A nanobody against a HEAT repeat protein from Aquisalinus

The target is a HEAT repeat domain-containing protein from Aquisalinus, and the sequence used here may be a single domain of it. The site is a mostly helical surface together with a loop near the N-terminus.

Target sequence: MLTDGWTKSEAEAILAGDNRTEMAQTLIAVTMSPPDLDWAQEICIRFARHEDDYLRGNAILGFGHIARVLGALDRKRVSPIVTAALSDPSPFVRSHAESACEDLAHFLGWPTRQAS

Starting nanobody (VHH): QVQLQESGGGLVQPGGSLRLSCAASGTTEIILYMGWYRQAPGKERELVASITDDGSTIYAESVEGRFTISRDNVKNTLYLQMNSLKPEDTAMYYCRDILRGSWGQGTQVTVSS

In silico complex, binder last:
């Protein structure tokens, strides 16, 4: 369980573990209260490829939270990840990708989706 | 200074239902990330469910499908609807402002025949 006044090391220890619920909670917490952009963004990029759709979806949602809180993301790295998540096999991930896209458009001015 | 007050705990038979409430006071700002935790005797406190201000939810696997977390941002109140209760759900239930780390005092839930 993430403790009060958590550190990067505590968050990373939970994320290196195997408790999916605590890991998902940690993804939300570090993206809603990110200590810095690069660290929070790297966590979301890492977990966006996770085999577990619950963790993958919360990492995708986390991009939207970072956009809301910090007002910046690396568009070149993040945009393809979120776009791919809109077609993820998991409806949980697709729903979270839609929410992230709305936040990215609203807070960063990114296009709502990659239209052909 | 956020203050959290839980209510709605009690004694219930297996298969029964309870609705927990947590009133937040001491702030005019919306609390961004709130949750319910529980602690059974001799066990660590664990997340039961959490919800963001924009309605994104997480549930512990042991309660998924049986419990529903919700919030009223106007009243600054957090809820937990607990259905199909089992003896394993017996615990002290705590409300938390997850980002600030504030805890309520807890409300006891006991599921016993």
């Amino acid at each position: 369980m993430l403790t009060d006044g958590w550190t990067k090391s505590e968050a990373e220890a939970i994320l290196a573990g195997d408790n999916r619920t605590e890991m998902a909670q940690t993804l939300i917490a570090v993206t809603m209260s990110p200590p810095d952009l690069d660290w929070a963004q790297e966590i979301c990029i890492r977990f966006a490829r996770h085999e577990d759709d619950y963790l993958r979806g919360n990492a995708i949602l986390g991009f939207g939270h970072i956009a809301r809180v910090l007002g910046a993301l690396d568009r070149k790295r993040v945009s393809p990840i979120v776009t791919a998540a809109l077609s993820d096999p998991s409806p949980f991930v697709r729903s979270h990708a839609e929410s992230a896209c709305e936040d990215l458009a609203h807070f960063l001015g990114w296009p709502t989706r990659q239209a052909s | 200074q956020v203050q959290l007050q839980e209510s709605g705990g009690g004694l219930v038979q297996p298969g029964g239902s309870l609705r927990l409430s947590c009133a937040a006071s001491g702030t005019t700002e919306i609390i961004l990330y709130m949750g319910w935790y529980r602690q059974a005797p001799g066990k660590e406190r664990e997340l039961v469910a959490s919800i963001t201000d924009d309605g994104s939810t997480i549930y512990a696997e042991s309660v998924e499908g049986r419990f529903t977390i919700s919030r009223d941002n106007v009243k600054n109140t957090l809820y937990l609807q607990m259905n199909s209760l089992k003896p394993e759900d017996t615990a002290m239930y705590y409300c938390r402002d997850i980002l600030r780390g504030s805890w309520g005092q807890g409300t006891q839930v006991t599921v016993s025949s």

Residues are numbered sequentially along each chain, not by an antibody scheme. All structures and outcomes here are computed predictions, and none has been tested by experiment.

At the start, the binder's Tyr33, Thr52, Ile58 and Leu99 cover a largely nonpolar patch formed by target Ala24, Ile28, Ala29 and Met32. Binder Tyr37 hydrogen-bonds to the neighboring target Gln25. Binder Asp53 and Asp54 form salt bridges with target Arg68, and binder Arg96 pairs with target Asp4.

Round 1. Assuming the binder acquires D53E in CDR2, the complex is predicted to be far less stable. Asp53 forms a salt bridge with target Arg68, whereas the glutamate variant cannot be placed reliably on the target. The charge is unchanged, which suggests that side-chain length matters here. The starting design remains the running best.

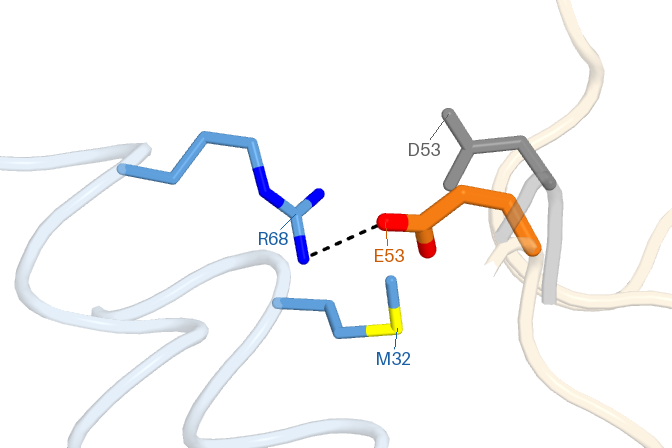
D53E beside target Met32 and Arg68, with the old side chain in gray, the new one in orange and target residues in blue. Each close-up shows one of several predicted models, with close polar atoms joined by dashes; the description keeps to bonds found in a majority of the models.

Round 2. Against the running best, the variant with L32W, Y33F, D54Q and G101S wins on predicted affinity. In CDR1, Leu32 only grazes target Met32, while the larger Trp32 lies against target Arg68 and Val69. Phe33 keeps the tyrosine's contacts with target Gln25, Ile28, Ala29 and Met32. In CDR2, Gln54 gives up the salt bridge to target Arg68 but removes a negative charge near target Asp103. In CDR3, Ser101 hydrogen-bonds to target Asp4, which glycine hardly reaches. The binder's Tyr59 also gains a backbone hydrogen bond to target Thr21. Added burial and reduced repulsion may both help, though no single change can be credited. All four are carried forward.

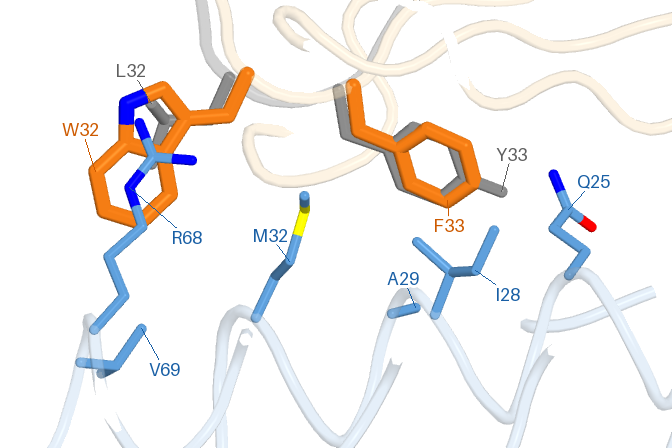
Y33F and L32W with target Gln25, Ile28, Ala29, Met32, Arg68 and Val69.

Round 3. With S101K in CDR3, predicted binding goes up. Serine's hydrogen bond to target Asp4 gives way to a lysine lying along target Asp4, Gly5 and Trp6. The longer chain plausibly covers more of this loop, and its positive charge suits the nearby aspartate, although no salt bridge is modelled. Binder Ile58 loses its contact with target Tyr54, but the variant still becomes the running best.

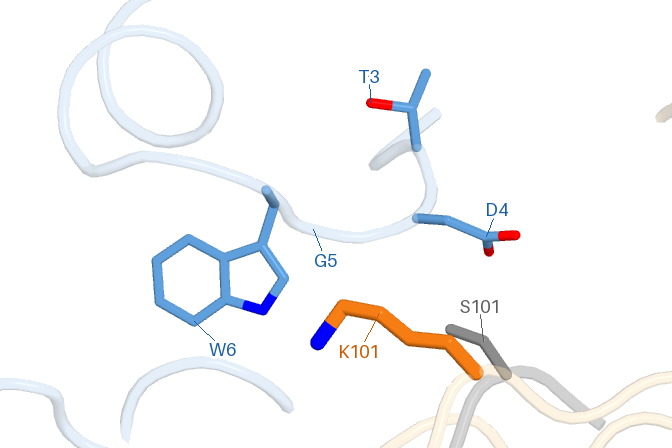
S101K with target Thr3, Asp4, Gly5 and Trp6.

Round 4. With I58Y in place, the binder is expected to fall far short of the running best. Ile58 in CDR2 sits against target Ala24, Gln25 and Ile28, and the tyrosine variant has no dependable binding mode. An aromatic ring may be too bulky for this spot on the helix, and Ile58 stays.

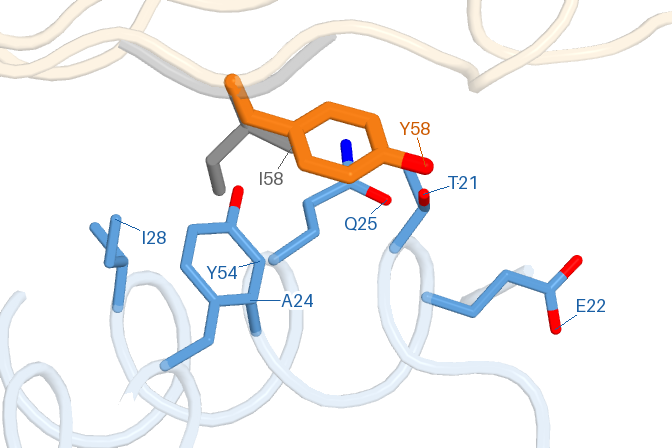
I58Y overlaid on the earlier pose, near target Ala24, Gln25, Ile28 and Tyr54.

Round 5. If the binder takes on F33R, Y59I, R96E and K101R, the modelled complex is much less stable. Its arrangement becomes uncertain, so no new contacts can be assigned. F33R puts a charge where a ring covers target Ile28, Ala29 and Met32. Binder Arg96, by now only brushing target Thr3, turns acidic near a loop that carries target Asp4. Either could be costly, but the changes at Tyr59 and Lys101 also alter contacting residues. None is kept.

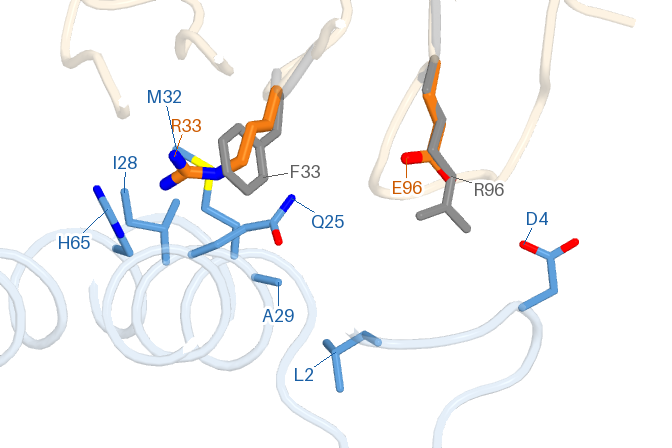
F33R and R96E overlaid on the earlier pose, near target Leu2, Asp4, Ile28, Ala29 and Met32.

Round 6. Against the running best, the Q54I variant loses heavily on predicted affinity. Gln54 in CDR2 only skims target His65, Arg68 and Asp103, yet with isoleucine no convincing complex emerges. Such light contacts do not explain so large a loss, though a branched hydrophobic residue may suit these polar surroundings poorly. Gln54 is retained.

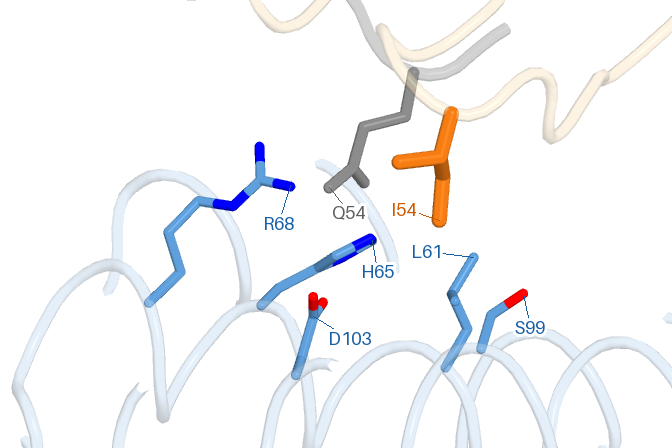
Q54I with target Leu61, His65, Arg68, Ser99 and Asp103.

Round 7. With F33Y, T52S, Y59F and L99V, computed binding drops sharply. In the running best, Phe33, Thr52 and Leu99 converge on target Met32 from all three CDRs, and Tyr59 has its backbone hydrogen bond to target Thr21. The variant has no well-defined position and is dropped. Each change looks conservative, and Tyr33 is accommodated in the starting design, but trimming both Thr52 and Leu99 may loosen the fit around the methionine.

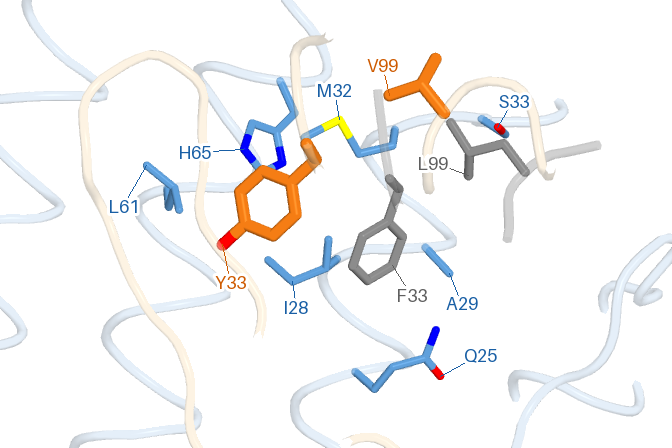
F33Y and L99V with target Gln25, Ile28, Ala29, Met32 and Ser33.

Round 8. With T52E in place, the binder is predicted to underperform the running best by a wide margin. Thr52 in CDR2 rests on target Ile28 and Met32, while the glutamate variant yields no trustworthy contacts. Burying a longer, charged side chain against these nonpolar residues is probably expensive. The change is discarded.

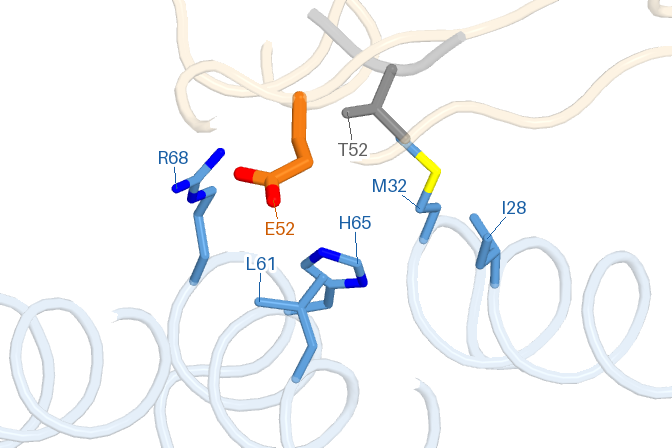
T52E with target Ile28, Met32, Leu61, His65 and Arg68.

Round 9. Assuming the binder acquires T52S alone, the complex is expected to be far less stable. Serine keeps the hydroxyl and lacks only a methyl group, yet the binder can no longer be positioned with confidence. Together with round 8, this suggests that threonine's compact, branched shape is what fits target Ile28 and Met32. This change could also be enough to account for round 7. Thr52 stays.

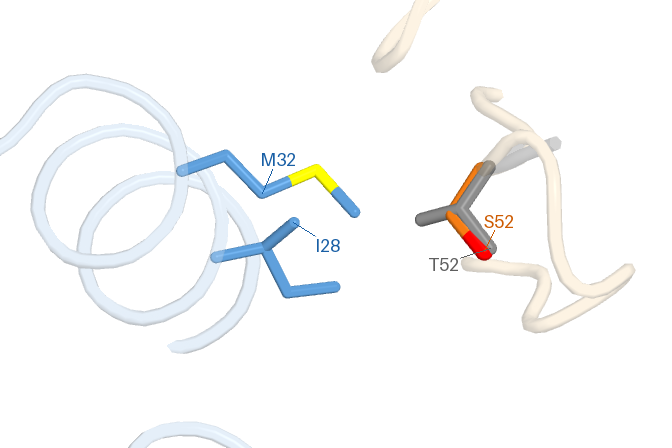
T52S overlaid on the earlier pose, near target Ile28 and Met32.

Round 10. Against the running best, the variant with W32L, T52Y, Q54S and K101S loses badly on modelled affinity. It has no reliable docking geometry and is set aside. It removes the tryptophan that spans target Met32, Arg68 and Val69 and the lysine along the target's N-terminal loop, and it shortens the lightly engaged Gln54. Leu32 and Ser101 each occur in earlier designs with defined interfaces, so crowding by Tyr52 is a reasonable suspect, though it is not isolated.

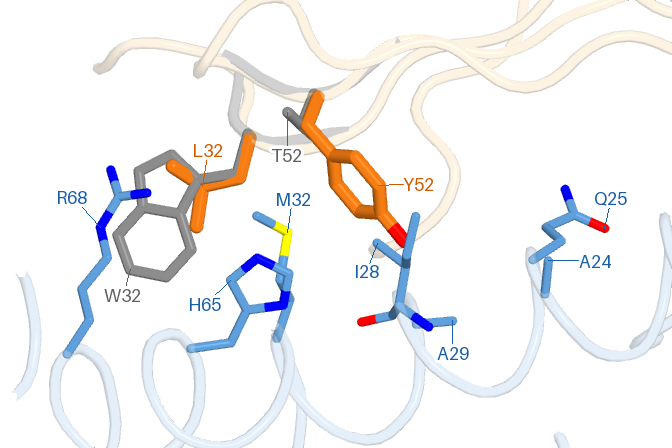
W32L and T52Y overlaid on the earlier pose, near target Ile28, Met32, His65 and Arg68.

Round 11. With F33V, I58V, R96I and I98V, predicted binding falls steeply. Phe33 and Ile58 both press against target Gln25 and Ile28, while in CDR3 Arg96 just reaches target Thr3 and Ile98 just reaches target Gln25. The variant's placement is unresolved. Smaller side chains may leave the helix poorly covered, but the blame cannot be divided, and the running best stands.

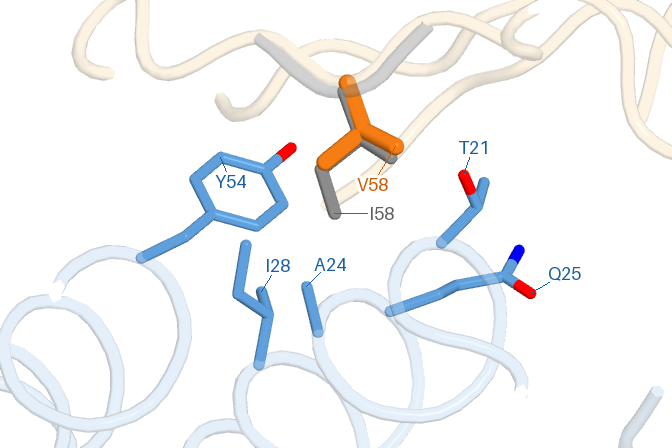
I58V overlaid on the earlier pose, near target Thr21, Ala24, Gln25, Ile28 and Tyr54.

Round 12. With I98L in place, the binder appears to underperform the running best in predicted binding. Ile98 in CDR3 makes glancing contact with target Gln25, and leucine keeps that while also brushing target Trp6. These contacts do not explain the decline. The different branching may affect the shape of CDR3, and the change is not kept.

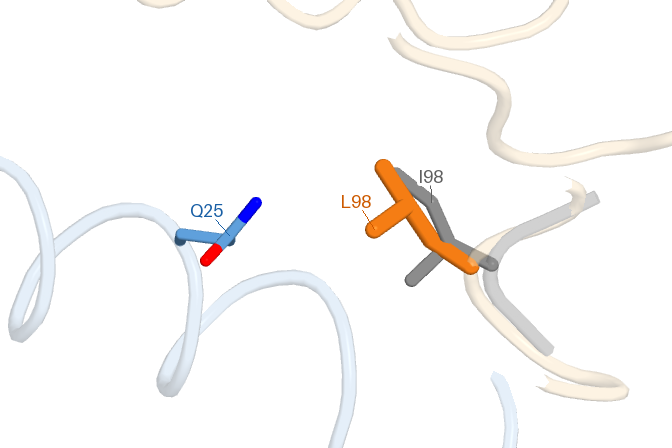
I98L beside target Gln25.

Round 13. If the binder acquires I98A, the computed complex is much less stable. Isoleucine has only its marginal contact with target Gln25, yet the alanine variant finds no clear seat on the target. Since leucine costs less than alanine, both bulk and shape may matter, perhaps in supporting the binder's own loop. Ile98 remains.

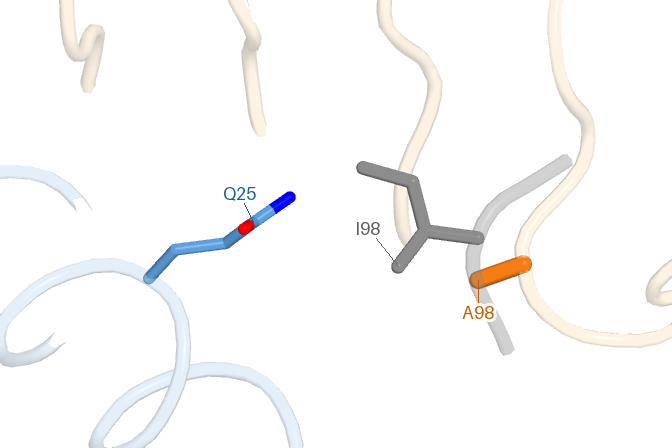
I98A overlaid on the earlier pose, beside target Gln25.

Round 14. Against the running best, the I58P variant loses by a large margin on predicted affinity. No credible interface replaces the one in which Ile58 meets target Ala24, Gln25 and Ile28. Proline has less reach, lacks a backbone NH and may distort the strand next to binder Tyr59. It is rejected.

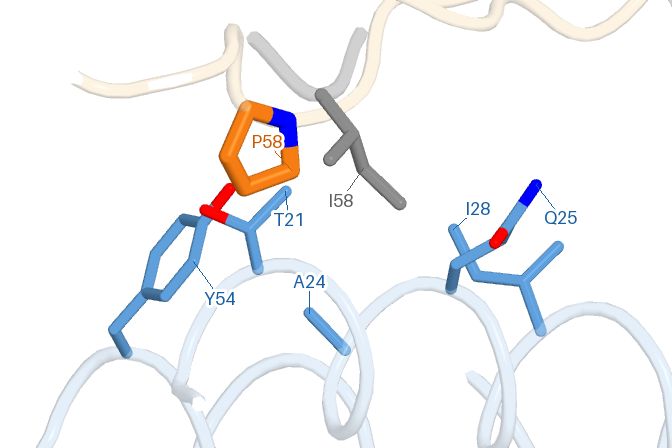
I58P overlaid on the earlier pose, near target Thr21, Ala24, Gln25, Ile28 and Tyr54.

Round 15. With F33A, S56T, I58L and L99F, expected binding goes far down. Alanine removes the Phe33 ring from the nonpolar patch, leucine reshapes the Ile58 contact, and phenylalanine adds bulk where Leu99 meets target Ala29 and Met32. Ser56 in CDR2 only skirts target Asn58 and Leu61. The variant cannot be docked with any certainty and is dropped. Hydrophobic character without a matching shape seems insufficient, though the individual effects are unknown.

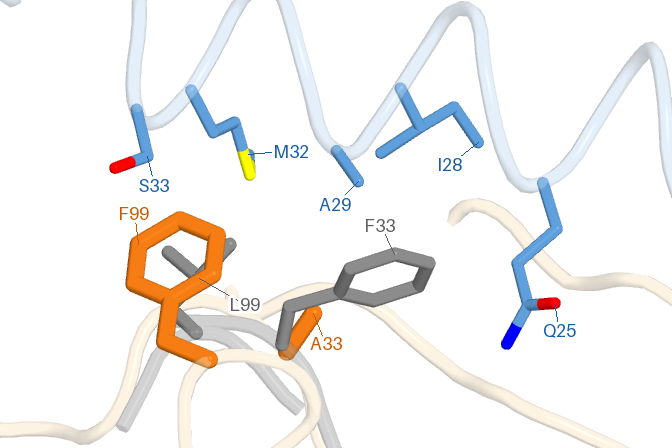
L99F and F33A overlaid on the earlier pose, near target Gln25, Ile28, Ala29, Met32 and Ser33.

Round 16. With R96K in place, the binder is predicted to roughly match the running best. Arg96 in CDR3 is in faint contact with target Thr3, and lysine has no persistent partner on the target. Elsewhere, binder Glu61 comes to rest against target Arg20. The tie suggests that either positive side chain serves here, and the running best keeps Arg96.

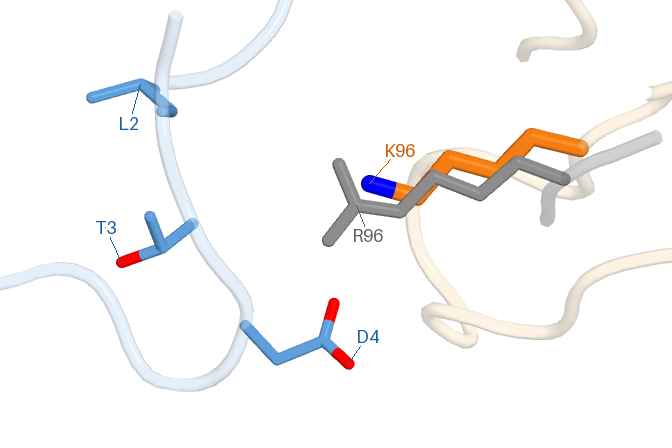
R96K with target Leu2, Thr3 and Asp4.

Round 17. Assuming the binder acquires Y59D, I98L, L99V and K101L, the complex is predicted to be far less stable. The changes replace the tyrosine beside target Thr21, shorten the side chain on target Ala29 and Met32, and remove the positive charge near target Asp4. No new contacts can be read with confidence. I98L alone costs less, so the other changes probably add to the loss. None is adopted.

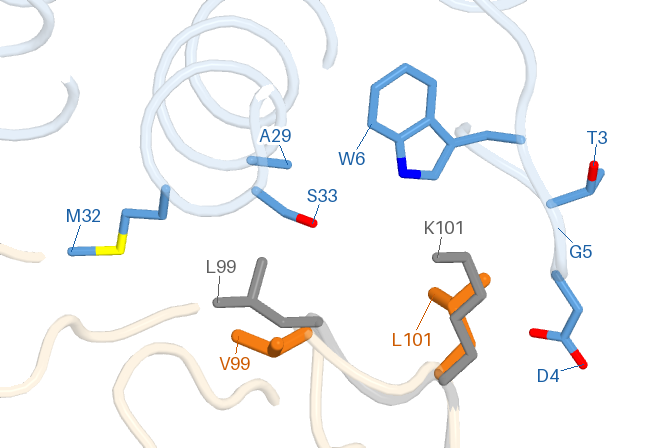
K101L and L99V overlaid on the earlier pose, near target Asp4, Gly5, Trp6, Ala29 and Met32.

The best design overall comes from round 3 and differs from the start by L32W, Y33F, D54Q and G101K. It is predicted to bind far better than the starting nanobody, with moderate confidence in the modelled interface.

Final sequence: QVQLQESGGGLVQPGGSLRLSCAASGTTEIIWFMGWYRQAPGKERELVASITDQGSTIYAESVEGRFTISRDNVKNTLYLQMNSLKPEDTAMYYCRDILRKSWGQGTQVTVSS

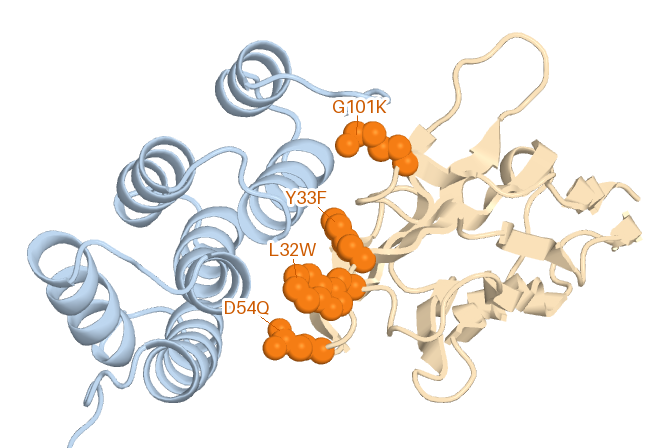
The final complex, with the target in pale blue, the binder in pale orange and the side chains that differ from the start as orange spheres.

The predictions favor a binder that closely fits the target's helical surface from Ala24 to Met32. On the binder, that means an aromatic ring at 33, threonine at 52, isoleucine at 58 and leucine at 99, although 33 and 99 are changed only in combinations. Framework Tyr37 hydrogen-bonds to target Gln25, framework Leu47 rests against the same residue, and binder Tyr59 has a backbone hydrogen bond to target Thr21.

Around target Arg68, the favored binder has a large aromatic at 32, a short acid at 53 and a neutral polar residue at 54. At the target's N-terminal loop, lysine does better than serine at binder position 101, while 96 accepts arginine or lysine. The predictions argue against lengthening Asp53, placing isoleucine at 54, shrinking or charging Thr52, and putting tyrosine or proline at 58. They also favor keeping Ile98, which matters despite having little direct contact with the target.